The surface this nanobody covers is mostly one face of a long helix near the end of its target, the DNA-directed RNA polymerase subunit Rpo11. That face is greasy, with aromatic rings among its side chains, and it finishes in an acidic residue close to the end of the chain. Every structure here is modelled, and every verdict on binding rests on a computed estimate of the interface, not on a measurement.

The target, Rpo11, possibly one domain of it: MKVEILEYNGPEIKIKVDENHTLCNLLVDEIRRDKAVVVSTYKREHPLKNEFIILIKTRAKDTKKVLKEGIERTIERLNEFLKAFESS
The starting nanobody: QVQLVESGGGLVQAGGTLKLSCAASGSSASILLGAWYRQAPGKQRELVASILSPVVIRYADSVKGRFTISKDNAENTLYLRMNSLKPEDTAVYYCKALALYYDGAYNYWGQGTQVTVSS

Co-folded model of the target and the binder:
């Protein structure tokens, strides 16, 4: 997973990621659970590429912190899913 | 129907390297999750490694640092690269995949490939 910061000013960040639609959806949903977040969305950059733009806006909370915590929680949930596959 | 076919097993000296492949046949299938298991004679089948994505990977403690699992989505193939092989790694290796087919996602197992590590 590559993450490129396109724009950042504290309560707003725009990033580009080279992941898939499912992972991006899970990540933006996890970020949206932080009550400080007012916008957490993504869109595909190019229809034939796994390149997505994620936009996060908060009321004041640092979006780099929000993103880091959201990624950590998302990876934890995916590891739980993989563990369930292992025993299925 | 999807079939998983393992290849790359064989006889190798201790300290050697092997690369196992697990190809999904049945042209519309897509591997979503993959795993390798092994079963030594007289032992229960055990998990070796599993993968969802390049950043969501799990290994058994006995193989960490020596084995690498990977998935090629374009080739619809699961791999296990085994370095620094030991006699204790001797087993039949099985692949397992959760693969997306026309009407849903299903678990599939391969038939197994023998790996024998001589001392």

Residues are numbered sequentially along each chain. In the starting model, the binder's L33 and A35 (first binding loop, CDR1) and L98 (third loop, CDR3) pack on the target's F85, and L33 also reaches F81. In the second loop, CDR2, the binder's L52 and V56 lie against the target's L78 and L82. At the helix end, the binder's S50 hydrogen-bonds to the target's E86 and R58 forms a salt bridge with it, while K96 and N107 hold the target's S88. Each mutant below is compared with the best design so far, which at first is this one.

Does S30G/S53T improve predicted binding to the target? No, it's roughly neutral, and the starting design stays the best so far. Neither S30 in CDR1 nor S53 in CDR2 has a steady contact with the target. G30 makes none either, and T53 only grazes the target's E19 and L23. Small changes at the rim probably leave the main contacts as they were.

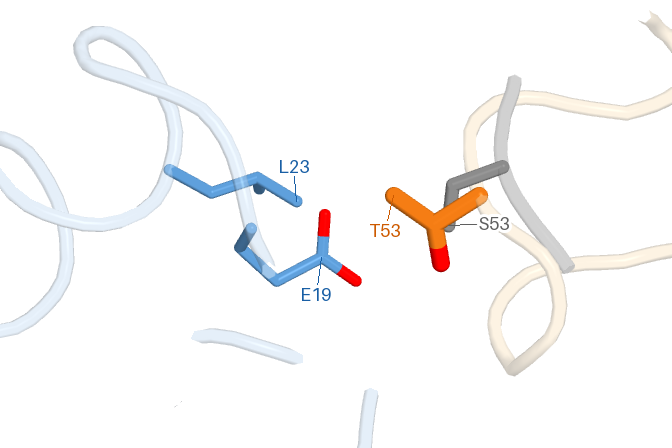
Close-up of S53T, with the old side chain in gray, the new one in orange and the target's E19 and L23 in blue. Here and below, any dashes link polar atoms that lie close in one sampled model; the text follows the consensus of the predictions, so the two can differ.

Is the L33A/S50D/R58H/L98N mutant a stronger or weaker predicted binder than the best design so far? Much weaker, so none of the four mutations is kept. L33 and L98 pack on the target's F85, while S50 and R58 both engage its E86. The model finds no dependable placement for the mutant, so its new contacts can't be read. One likely problem is charge: D50 brings a second negative group to a spot beside the acidic E86. With four mutations made together, the blame can't be divided.

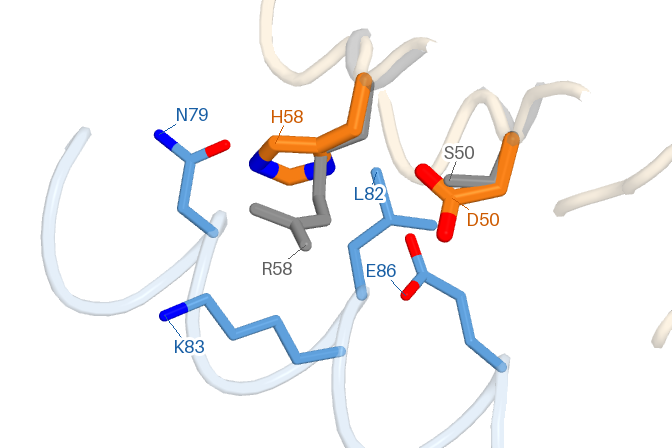
Close-up of R58H and S50D, laid onto the earlier design's pose, near the target's N79, L82, K83 and E86.

Is P54E predicted to be an improvement over the best design so far? No, it's on par, and the starting design is still the one to beat. P54 sits in CDR2 without a steady target contact, and E54 doesn't find one. Here the swap from a rigid, uncharged residue to an acidic one probably matters little because the side chain has no firm partner.

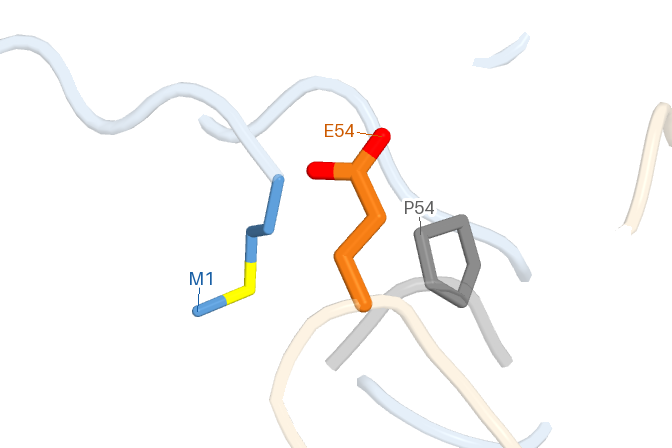
Close-up of P54E, with the target's M1.

Could L33G/V56F give the binder a tighter predicted hold on the target? No, a looser hold, and the best design so far is unchanged. L33 covers the target's F81 and F85, and V56 packs on its L78, N79 and L82. The mutant has no trustworthy modelled pose. Glycine has no side chain to lay against those two aromatic rings, which may be part of the loss, but V56F came along with it and can't be cleared.

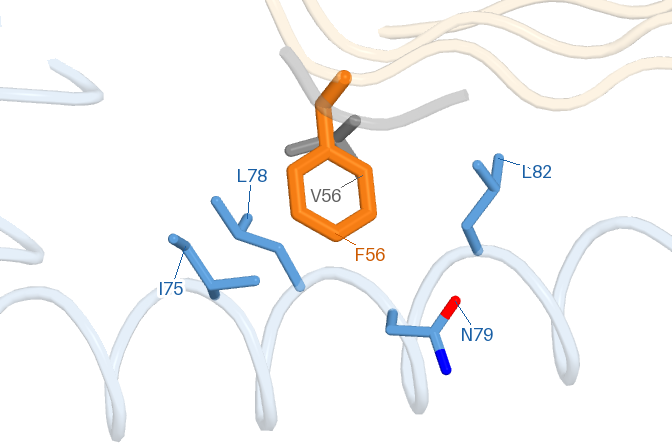
Close-up of V56F, with the target's I75, L78, N79 and L82.

Assume L33W/G34W were introduced. Is binding to the target predicted to drop? Yes, and by a large margin, so both positions keep their old residues. L33 already packs on the target's F81 and F85, and its neighbor G34 just brushes F85. Two bulky aromatic rings side by side are probably too much for the space available. The mutant's placement is too uncertain to show where they would go.

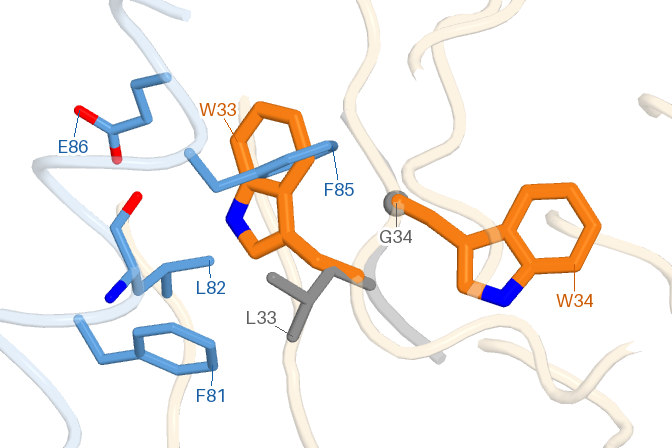
Close-up of L33W and G34W, laid onto the earlier design's pose, near the target's F81, L82, F85 and E86.

Does V56H/K96Y improve predicted binding to the target? No, it makes binding much worse, and the starting design remains the best so far. V56 packs on the target's L78, N79 and L82. K96, in CDR3, packs on F85 and hydrogen-bonds to S88 and to the backbone of both residues. No reliable pose emerges for the pair. H56 likely suits the greasy stretch less well because it is more polar than valine, though the loss of K96 may matter as much.

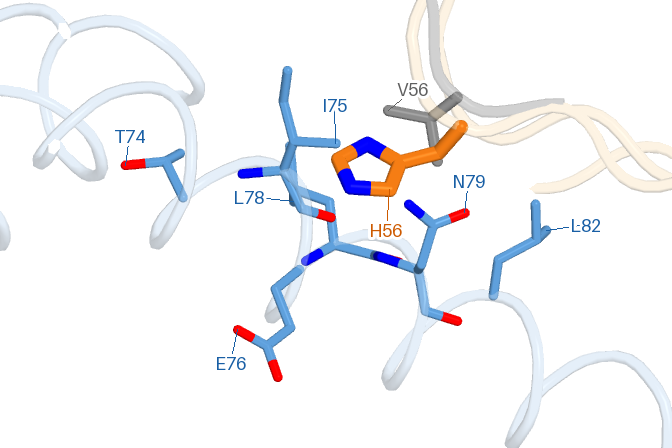
Close-up of V56H, laid onto the earlier design's pose, near the target's T74, I75, E76, L78, N79 and L82.

Is the L52A/L100E mutant a stronger or weaker predicted binder than the best design so far? Stronger, and it becomes the new best. L52 packs on the target's L78 and L82; the smaller A52 keeps only L78. L100, in CDR3, has no steady contact, whereas E100 hydrogen-bonds to the target's T22, and the binder's unchanged L32 now packs on T22 too. The new polar link probably makes up for the packing given away, but neither mutation is tested alone.

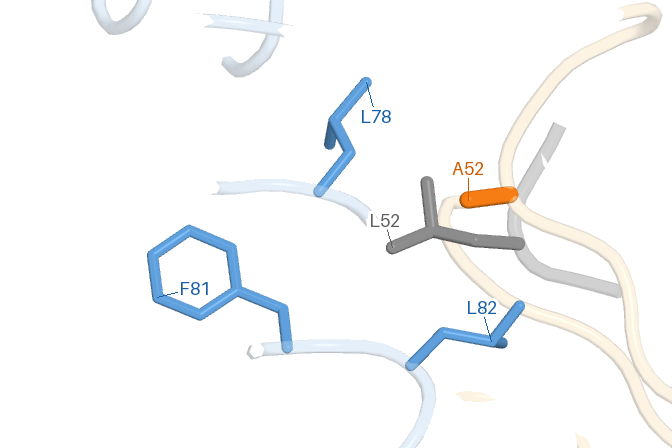
Close-up of L52A, with the target's L78, F81 and L82.

Is S50I/R58Y predicted to be an improvement over the best design so far? No, it's a large step backward, so A52 and E100 carry on without it. S50 and R58 both bind the target's E86, one by a hydrogen bond and the other by a salt bridge. I50 can't form that hydrogen bond and Y58 can't supply the positive charge, so E86 is probably left poorly matched. The model gives no confident view of the mutant's contacts.

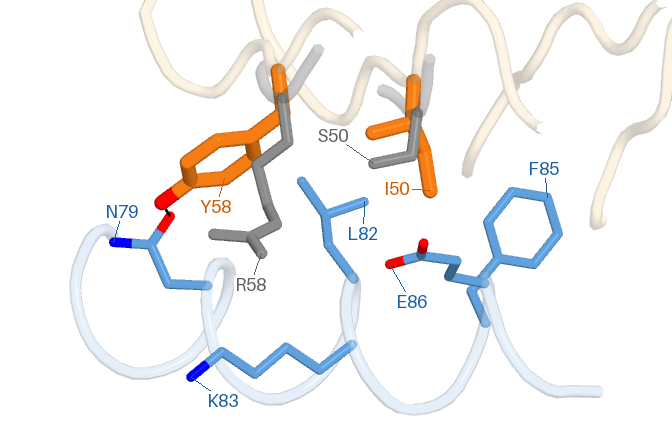
Close-up of R58Y and S50I, with the target's N79, L82, K83, F85 and E86.

Could V55F/R58N give the binder a tighter predicted hold on the target? No, the hold stays similar, and the best design so far is kept. V55 packs on the target's I75, which the larger F55 merely grazes. R58 gives up its salt bridge with E86 and its packing on L82 and K83, yet N58 still hydrogen-bonds to E86. That surviving polar contact may be why the mutant holds level.

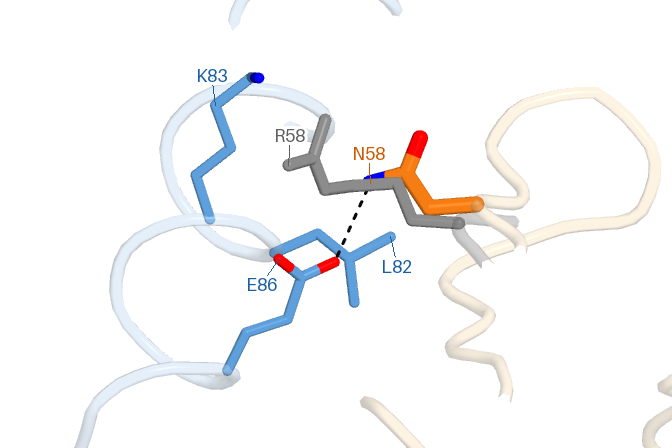
Close-up of R58N, with the target's L82, K83 and E86.

Assume V56Q/K96M were introduced. Is binding to the target predicted to drop? Yes, predicted to drop sharply, so V56 and K96 stay. V56 now packs on the target's I75, L78 and N79, while K96 still grips F85 and S88. The mutant yields no dependable pose. M96 is greasy and can't replace lysine's hydrogen bonds, a plausible cause, although Q56 changes the chemistry at the other site as well.

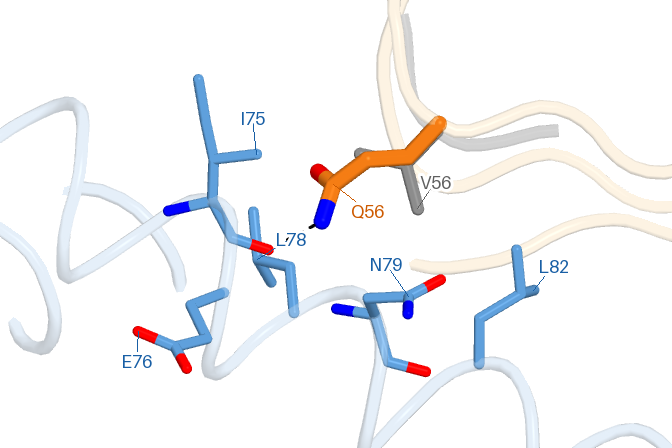
Close-up of V56Q, with the target's I75, E76, L78, N79 and L82.

Does L33M/S50R/V56Q/R58P improve predicted binding to the target? No, it makes binding far worse, and the best design so far stands. The four old residues span much of the interface: L33 on the target's F81, L82 and F85, V56 on I75, L78 and N79, and S50 and R58 at E86. Again there is no firm pose to inspect. P58 can offer E86 neither a charge nor a side-chain hydrogen bond, which may contribute, but four mutations at once hide their separate effects.

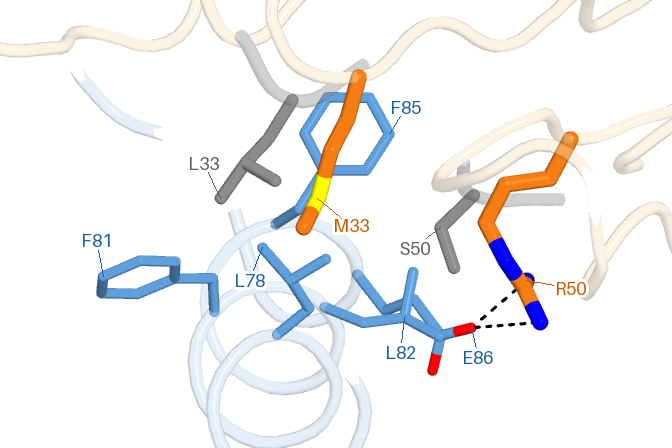
Close-up of L33M and S50R, with the target's L78, F81, L82, F85 and E86.

Is the G34Y/A52I mutant a stronger or weaker predicted binder than the best design so far? Weaker, so G34 and A52 remain. I52 does regain packing on the target's L82 while keeping L78, but Y34 adds only a glancing touch on F85. Meanwhile the binder's L32 loses its packing on the target's T22. That loss may outweigh the gain at position 52.

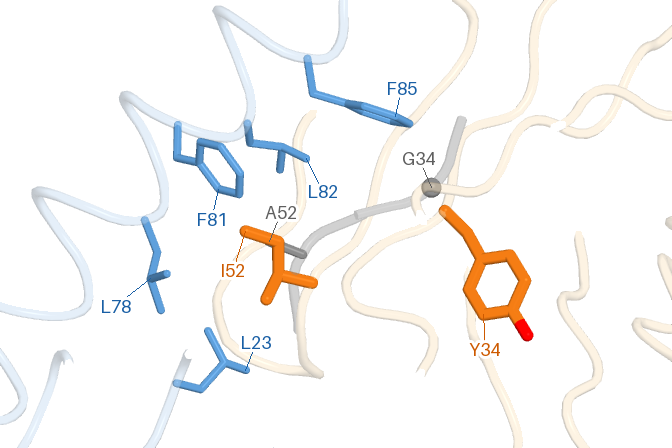
Close-up of A52I and G34Y, with the target's L23, L78, F81, L82 and F85.

Is L32D/P54E predicted to be an improvement over the best design so far? Yes, an improvement, and both mutations are carried forward. L32 packs on the target's T22; D32 does too, adding a hydrogen bond to T22 and packing on N20. E54 has only the same faint touch on M1 that P54 had. Elsewhere, E100 trades its hydrogen bond with T22 for a salt bridge with the target's R44, and A35 loses F85. D32's added polar contact is a likely help. P54E alone was neutral on the starting design, but that doesn't settle its share here.

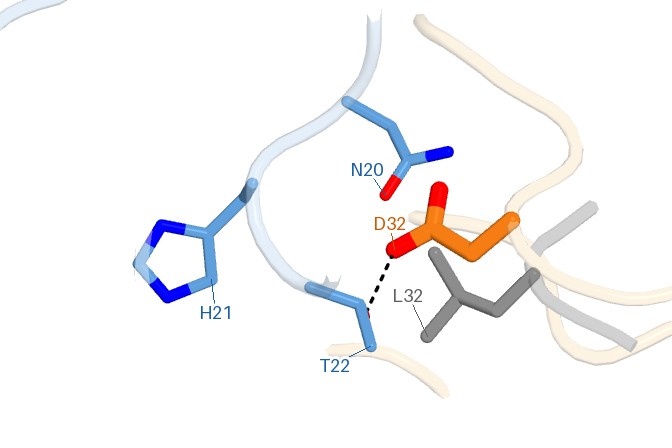
Close-up of L32D, with the target's N20, H21 and T22.

Could D32L/I51Q/A52N/V56I give the binder a tighter predicted hold on the target? No, a much looser hold, and D32 stays for now. D32 contacts the target's N20 and T22, I51 lightly touches L82, A52 packs on L78 and L82, and V56 covers I75, L78 and N79. The mutant can't be placed with confidence. Q51 and N52 set polar groups against a greasy part of the helix, a probable cost, though not one that can be separated from the other two mutations.

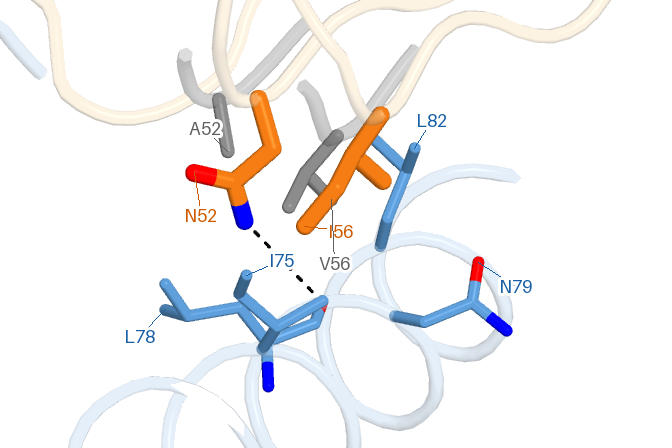
Close-up of V56I and A52N, with the target's I75, L78, N79 and L82.

Assume D32I were introduced. Is binding to the target predicted to drop? No, it's predicted to rise, and I32 joins the best design so far. This mutation stands alone, so the gain belongs to it. I32 still packs on the target's N20 and T22 but gives up the hydrogen bond to T22. Around it, K71 gains a salt bridge with the target's E19, N73 a hydrogen bond to the backbone of D18, and A35 its packing on F85. The salt bridge with R44, N107's hydrogen bond to S88 and A52's packing on L82 disappear. On balance, the new contacts probably count for more than those lost.

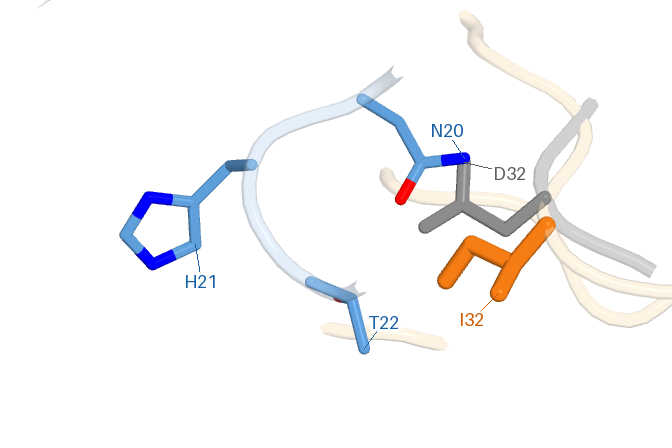
Close-up of D32I, with the target's N20, H21 and T22.

Does A29V/S53T/V55L/Y101Q improve predicted binding to the target? Yes, and all four mutations are kept. V29 now grazes the target's N50, T53 grazes E19, L23 and L78, and L55 packs on I75 as V55 did. Q101, like Y101, has no steady contact. E54 gains a hydrogen bond to the backbone of the target's M1, although its charge sits near the like-charged E19. N107 gains packing on F85, while E100 loses its packing on N20. The E54 bond may help, but no single mutation can claim the gain.

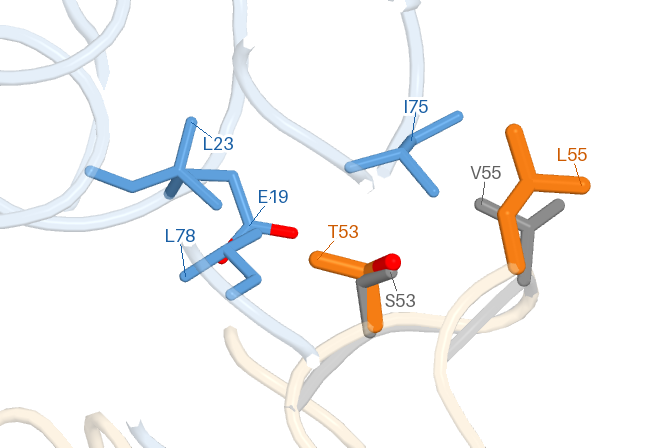
Close-up of V55L and S53T, with the target's E19, L23, I75 and L78.

Is the A35I/V56F mutant a stronger or weaker predicted binder than the best design so far? Much weaker, so A35 and V56 stay. Yet I35 packs on the target's F85 and also E86, and F56 keeps I75, L78 and N79 while adding L82. R58 loses its packing on L82, and N107 its hydrogen bond to S88. Those losses look too small to explain so large a fall. Extra bulk at both sites may strain the fit, but the contacts don't show it.

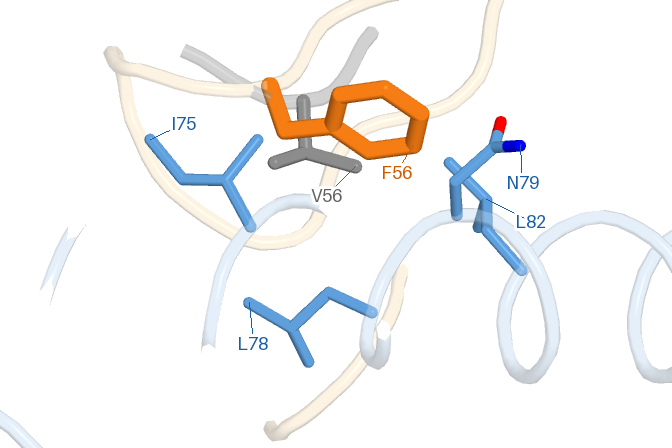
Close-up of V56F, with the target's I75, L78, N79 and L82.

The best design overall is therefore the A29V/S53T/V55L/Y101Q mutant, with the earlier L52A, L100E, P54E and D32I in place. It is predicted to bind far better than the starting nanobody.

The final nanobody: QVQLVESGGGLVQAGGTLKLSCAASGSSVSIILGAWYRQAPGKQRELVASIATELVIRYADSVKGRFTISKDNAENTLYLRMNSLKPEDTAVYYCKALAEQYDGAYNYWGQGTQVTVSS

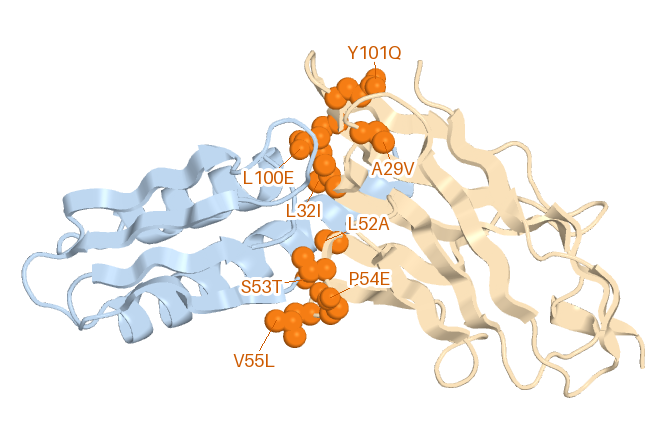
The whole final complex, with the target in pale blue, the binder in pale orange and the side chains that differ from the start as orange spheres.

What does this target want from a binder? The predictions favor greasy side chains of moderate size against the helix: L33 over F81, L82 and F85, V56 over I75, L78 and N79, and L55 on I75. Every replacement tried at L33 or V56 came out behind, but always in company, so these are strong hints and not proof. Position 52 does well with a small alanine, and glycine at 34 seems worth keeping, since both mutants with a large aromatic there fell back.

At the helix end, polar matching matters. S50 and R58 both meet the acidic E86. R58 isn't strictly essential, as asparagine held level alongside V55F, but the mutants carrying histidine, tyrosine or proline there all did much worse. K96 is best left to hold F85 and S88.

Beside the helix, the loop from D18 to T22 offers further grip. I32 is the clearest single gain, packing on T22, while E100 hydrogen-bonds to T22, K71 pairs with E19 and N73 bonds with the same loop. The predictions advise against crowding the helix face with extra bulk, setting polar groups against its greasy stretch, or placing a new negative charge beside E86.